Designing a nanobody against the phosphocarrier protein HPr

How does a binder grip a surface that mixes exposed backbone, greasy side chains and charges of both signs? This site on the phosphocarrier protein HPr from an Opitutae bacterium has all three, spread over several strands and their acidic loops. Burying the greasy parts pays, but every polar group taken out of water needs a new partner. All structures and binding outcomes here are computed predictions, and none comes from an assay.

Target sequence: MSEPFDSEDLAIRTEQLVVVNEMGVHARPAAMVVRITNKYEGQIWVEKEGQDDRVNGKSIMGIMMLAAGPGSKLTIFTNSPQADELFAELRQLFAGKFQDG

Starting nanobody: QVQLVESGGGSVQAGGSLRLSCAASGNISSFYIVGWFRQAPGKEREGVAALLVRFGAIYYADSVKGRFTVSLDNAKNTVYLQMNSLKPEDTALYYCAALGRIVPGGRIRGEDFDYWGQGTQVTVSA

Computed backbone of the complex, before any changes:
């Protein structure tokens, strides 16, 4: 259960996702990520744990530059009012190992 | 051992402009987020604007959107808040604050900020 919001809430949501597919986030997974992120209002940023790299989550080139391999922990930041929907889709994508289905 | 020092406050008439500065004694690039907060008499402190270091603005309160702009000058270790079209409701003590690390899985709130300046007063008369 989330805590009550206060006047110092900056309306920025965060989520951590783990890369579990064996090939990591290469061109096709990156394209799948940005297809999701581009559906949502606001800004989205991604950072890979252990590196000081912040990339635009709506940019395929940005996502690819993370060079996120298996086991990588990615932190997603967003100011989108649709953060819950965004995170739900991204959780499904990462848990499904970027498969077309 | 990072210190934040605000400056640029003062008194102006409604419709006027002020630019606040927040100078950091350390390396501003080591922070994740730098934000501006304000507290008016008799009110709780509220978030005003915030930027993600090496990226840009990521938050503005609805009451200041379109009027205030937050920016960063890395070379001077200084964050600015440009305040235009000021209203009496903007009267407050303005604080600069910096967040050095993130705990994922939550919301970013004032209590998460590690460093705070002492504040600079802005007074807007009708």
């Amino acid at each position: 259960m989330s805590e009550p919001f206060d006047s110092e809430d900056l309306a920025i949501r965060t989520e951590q996702l783990v890369v579990v597919n064996e090939m990591g986030v290469h061109a096709r997974p990156a394209a799948m990520v940005v297809r999701i992120t581009n559906k949502y209002e606001g800004q989205i940023w991604v950072e890979k744990e252990g590196q000081d790299d912040r990339v635009n989550g709506k940019s395929i080139m940005g996502i690819m530059m993370l060079a996120a391999g298996p086991g990588s922990k990615l932190t997603i930041f967003t100011n989108s009012p649709q953060a819950d929907e965004l995170f739900a889709e991204l959780r499904q994508l990462f848990a499904g190992k970027f498969q077309d289905g | 051992q990072v210190q934040l020092v605000e400056s640029g406050g003062g008194s102006v008439q409604a419709g006027g402009s002020l630019r606040l500065s927040c100078a950091a004694s350390g390396n501003i690039s080591s922070f994740y987020i730098v934000g501006w907060f304000r507290q008016a008499p008799g009110k709780e402190r509220e978030g005003v604007a915030a930027l993600l270091v090496r990226f840009g603005a990521i938050y503005y309160a609805d009451s200041v959107k379109g009027r205030f702009t937050v920016s960063l000058d890395n070379a001077k270790n200084t964050v600015y808040l440009q305040m235009n079209s000021l209203k009496p409701e903007d009267t407050a003590l303005y604080y600069c604050a910096a967040l050095g690390r993130i705990v994922p899985g939550g919301r970013i709130r004032g209590e998460d900020f590690d460093y705070w300046g002492q504040g600079t007063q802005v007074t807007v008369s009708a």

Numbering is sequential along each chain and follows no antibody scheme. Initially, the binder's CDR3 runs along the target from E8 to Q16, its CDR2 covers target W45 and R54, and its framework meets target S7, E8 and L10. Each round mutates the parent, the best design so far.

Round 1 is R107Y/F113W, in CDR3. Binder R107 forms a salt bridge with target D9 and lies against target R13, while F113 rests on target L10. R107Y/F113W on the target: a large predicted impairment. No reliable binding geometry emerges, so neither mutation can be singled out, and the parent stays.

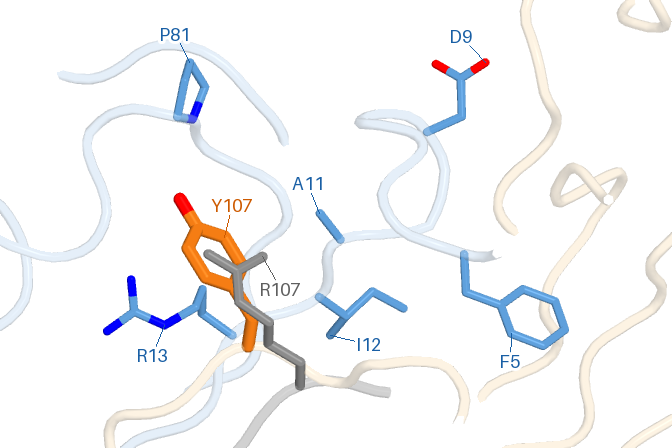
R107Y, with the old side chain gray, the new one orange, and target residues, including D9 and R13, blue. The close-ups each come from a single predicted structure, whose polar contacts are dashed; a bond that most other predictions lack is treated as absent in the text.

Round 2 is I102N/F113Y. Binder I102, in CDR3, touches target T14 and F77, and F113 touches target L10. Here's my read on the prediction: probably a large loss in affinity. The model cannot place this binder with confidence. Both mutations add polarity to nonpolar contacts, which may be the cost.

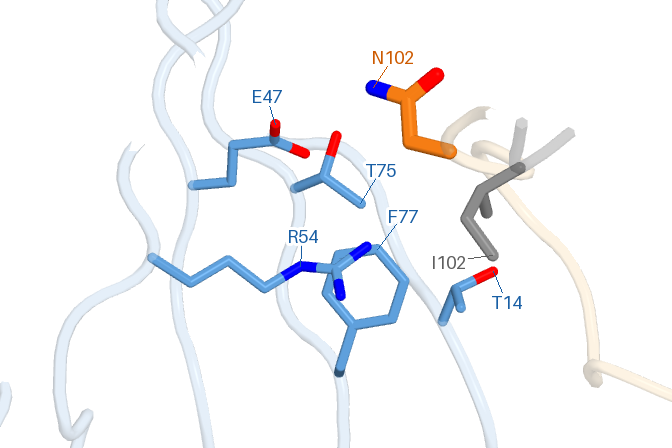
I102N near target T14, T75 and F77.

Round 3 is L52P/I102M. Binder L52, in CDR2, lies against target W45 and R54, and I102 against target T14 and F77. With both installed, the binder is expected to prove far inferior. There is no dependable complex to inspect. Proline may distort CDR2, but its effect is not separated from that of methionine.

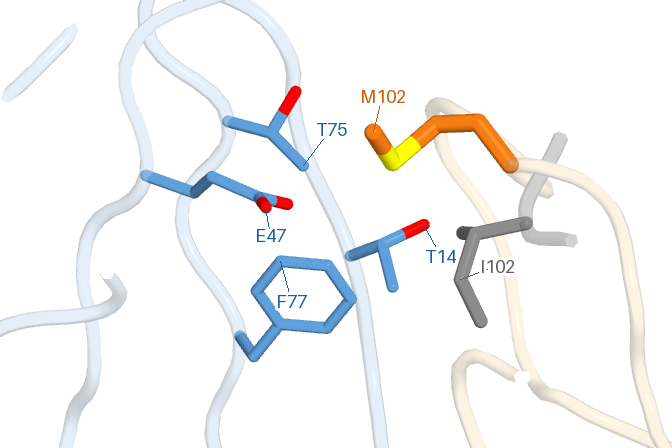
I102M beside target T14, E47, T75 and F77.

Round 4 is L52E, replacing the same leucine over target W45 and R54. L52E on the target: a predicted improvement. Glutamate gives up the tryptophan contact but stays against target R54, now with a salt bridge. Binder V53 loses its backbone hydrogen bond to that arginine, while binder V103 gains one to target T14. Charge pairing is the likely benefit, and this design becomes the parent.

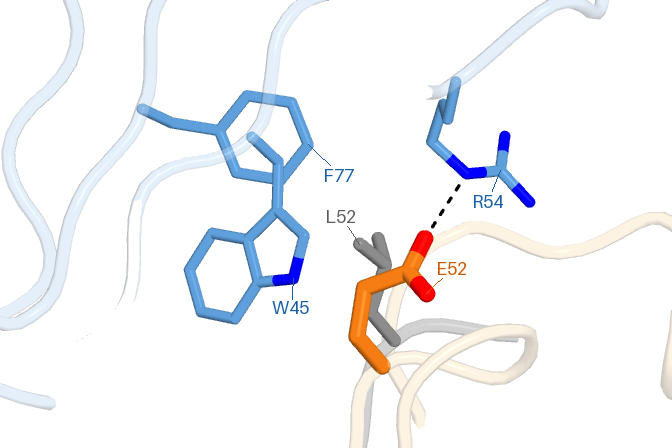
L52E with target W45, R54 and F77.

Round 5 is R107P. In this parent, the arginine pairs with target D9 and touches target F5 and R13. My read is a large predicted loss in affinity. Proline merely contacts D9, and binder F37 lets go of target E8. The salt bridge and packing probably outweigh any repulsion from R13, and proline may also strain the loop.

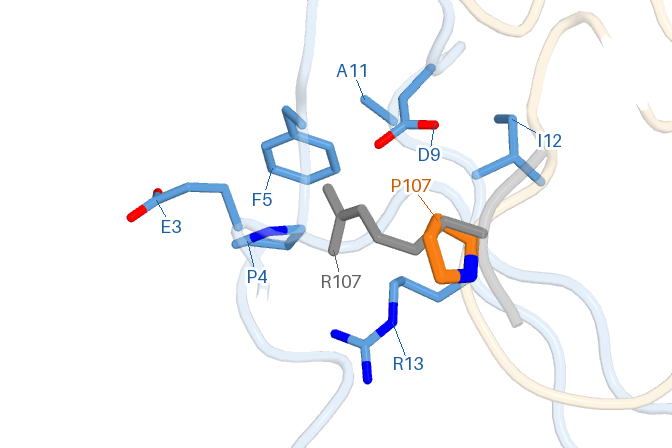
R107P near target F5, D9 and R13.

Round 6 is E52Y, changing the glutamate paired with target R54. With tyrosine installed, the binder is predicted to be far inferior. The ring settles on target I12 and F77 instead, and binder I58 loses contact with target W45. New hydrophobic packing apparently cannot repay the lost salt bridge and the disturbance nearby.

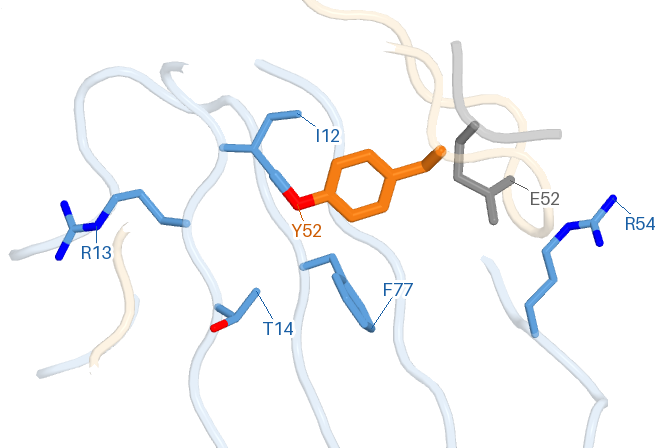
E52Y among target I12, R54 and F77.

Round 7 is G105L. This CDR3 glycine hydrogen bonds through its backbone to target T14. G105L on the target: a probable wash in the model. Leucine lies against target E15 and Q16, and binder R101 gains salt bridges to target E47 and D52. However, the bonds from binder positions 103 and 105 to T14 disappear, as does the contact of binder I102 with target F77. Gains and losses seem to cancel, and the parent stays.

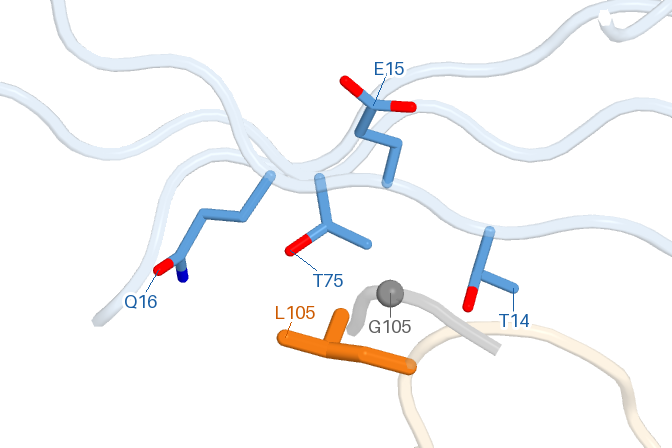
G105L beside target T14, E15 and Q16.

Round 8 is A50Y, at a CDR2 alanine that only grazes target L10. I read the computed result as a large loss in affinity. Tyrosine presses on L10 and hydrogen bonds to target E8, but the whole binder shifts. Its framework F37 leaves E8 and L10, and its R45 loses a backbone hydrogen bond to target S7. The ring probably needs more room than the original arrangement allows.

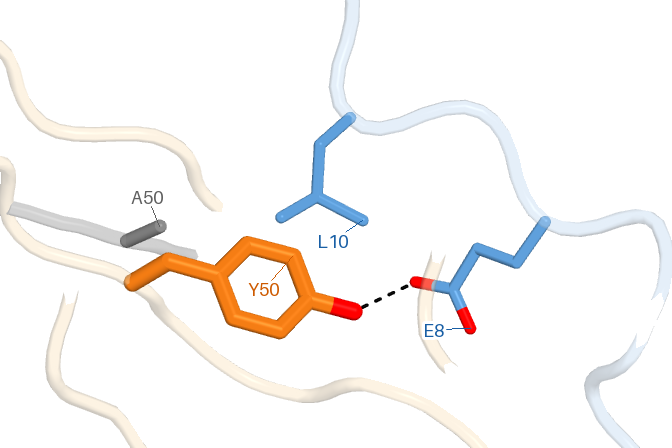
A50Y with target E8 and L10.

Round 9 is A50D/V53D. These CDR2 residues lightly brush target L10 and R54, respectively. With both aspartates installed, expect a far inferior binder. No convincing complex is predicted. Burying a carboxylate beside L10, near an acidic loop, could be costly, although either mutation may be responsible.

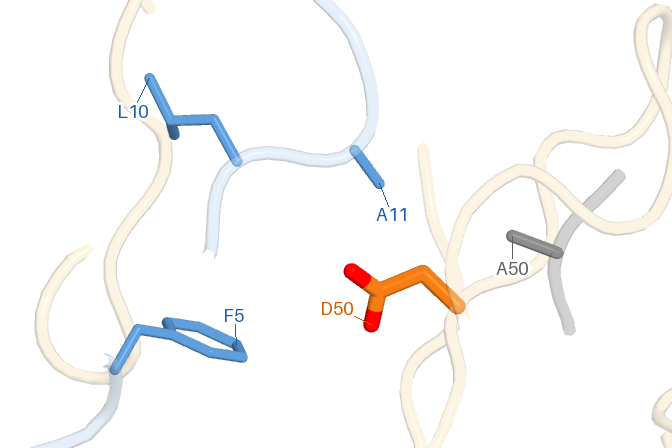
A50D near target F5, L10 and A11.

Round 10 is F55M/Y59I, also in CDR2. Binder F55 covers target W45, R54 and V55, and Y59 covers target L10 and A11. F55M/Y59I on the target: a severe predicted impairment. The binder's placement becomes uncertain. Broad aromatic faces may suit these patches, but the pair does not tell us which ring matters.

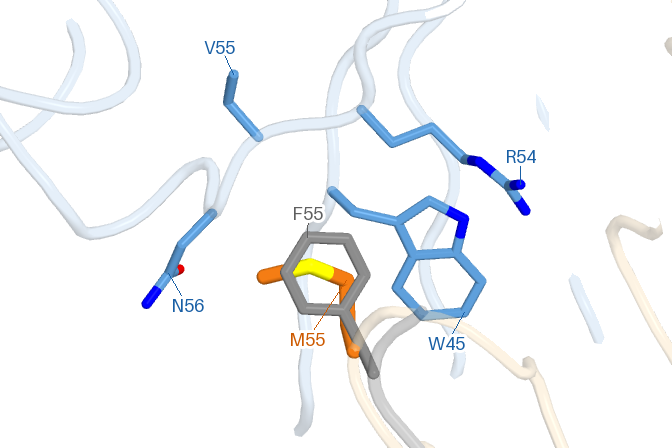
F55M beside target W45, R54, V55 and N56.

Round 11 is I58V. Binder I58 nestles against target I12 and W45, and its backbone bonds to target N79. Here's my read: a predicted loss in affinity. Valine keeps the hydrogen bond but reaches neither hydrophobic partner. Even though binder A50 and A57 pick up contacts, the one missing carbon appears to matter.

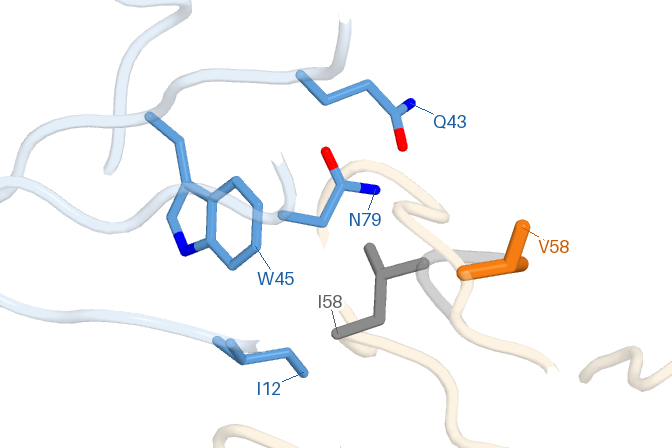
I58V among target I12, W45 and N79.

Round 12 is G105L/G110R. These CDR3 glycines bond backbone to backbone with target T14 and E8, respectively. With the pair installed, the binder is predicted to prove far inferior, and it finds no trustworthy placement. Because G105L alone is roughly neutral in the same parent, suspicion falls on G110R, whose side chain may not fit.

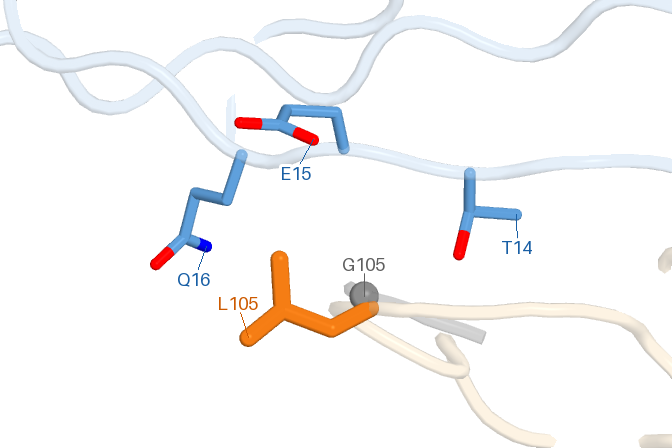
G105L near target T14, E15 and Q16.

Round 13 is P104L, at a CDR3 proline resting on target Q16. P104L on the target: a modelled impairment. Leucine only skims target T14, Q16 and T75. Proline probably supplies both a closer fit and a useful restraint on the loop.

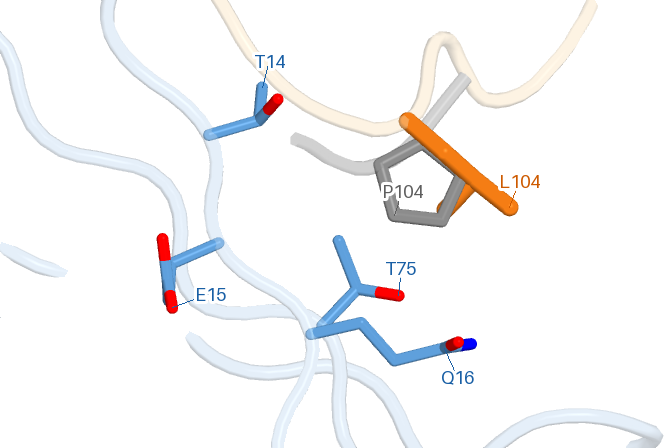
P104L with target T14, Q16 and T75.

Round 14 is E111F, at a CDR3 residue that scarcely reaches target E8. My read is no real difference in predicted affinity. Phenylalanine is just as peripheral, which likely explains the tolerance. Elsewhere, binder R109 gains a salt bridge to target E3 and binder R107 leaves target F5. The mutation is not kept.

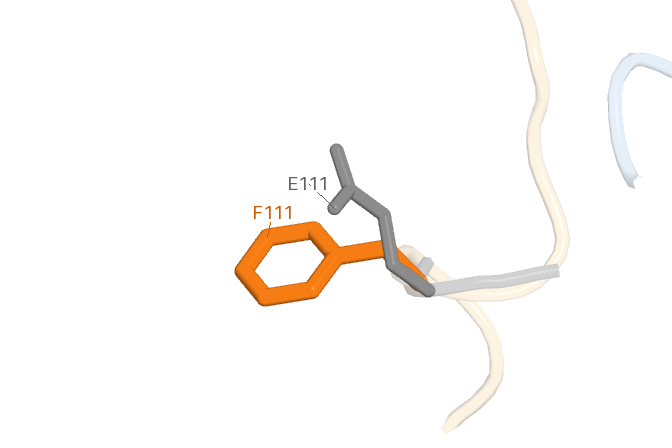
E111F, with no target residue close enough to be drawn.

Round 15 is G105S/R109K. Binder G105 bonds to target T14, and R109 in this parent forms a salt bridge with target D6. With both installed, the binder is expected to prove superior. Serine keeps one backbone hydrogen bond to T14 and adds a bond to the backbone of target Q16, while lysine rests on target D9 without the former salt bridge. Binder P104 also gains a backbone bond to Q16, and binder I102 reaches target T75. Longer hydrogen bonding along the strand is a plausible cause, though neither mutation is tested alone. Both are carried forward.

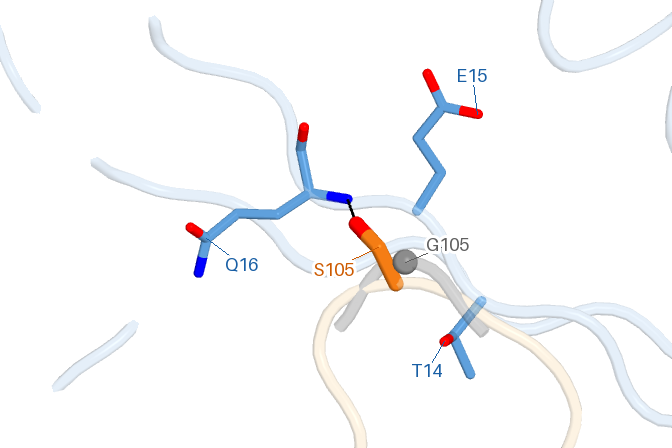
G105S alongside target T14, E15 and Q16.

Round 16 is G110F, at the glycine whose backbone pairs with that of target E8. G110F on the target: a large predicted impairment, so the parent stays. No credible complex remains to explain it. Together with the G110R pair, this suggests that the position lacks room for bulk or needs a backbone shape that glycine adopts easily.

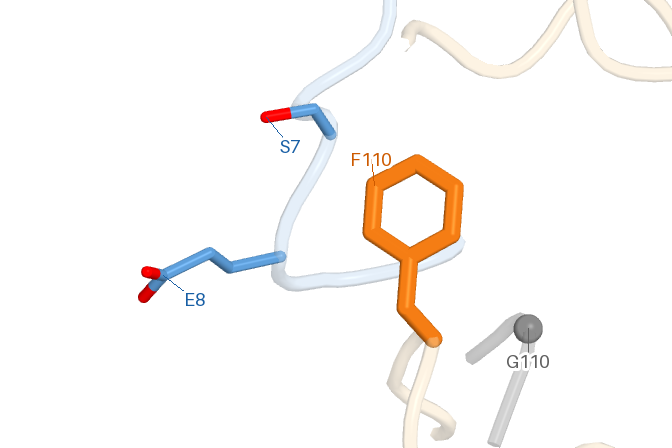
G110F near target S7 and E8.

The best design is L52E/G105S/R109K. It is predicted to bind far better than the start, and its interface is modelled with confidence.

Final sequence: QVQLVESGGGSVQAGGSLRLSCAASGNISSFYIVGWFRQAPGKEREGVAALEVRFGAIYYADSVKGRFTVSLDNAKNTVYLQMNSLKPEDTALYYCAALGRIVPSGRIKGEDFDYWGQGTQVTVSA

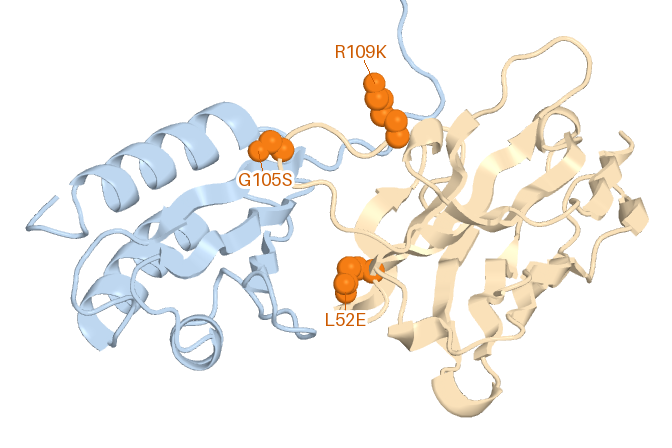
The final complex, with the target pale blue, the binder pale orange, and side chains that differ from the start as orange spheres.

For this target, the predictions favor a CDR3 that follows the target backbone from E8 to Q16 with hydrogen bonds. In the binder, that means proline at 104, a small hydrogen-bonding serine at 105 together with lysine at 109, arginine at 107 facing target D9, and glycine at 110. Binder G106 and I108 and the framework contacts also carry the modelled interface, although no round tests them. In CDR2, the predictions favor glutamate at 52 opposite target R54, the full reach of isoleucine at 58, and a small residue at 50. Keeping aromatics at binder 55, 59 and 113 and isoleucine at 102 looks prudent, on the weaker evidence of paired mutations. The changes to avoid are bulk at 50 or 110, proline at 107, and trading the salt bridge at 52 for extra hydrophobic contact.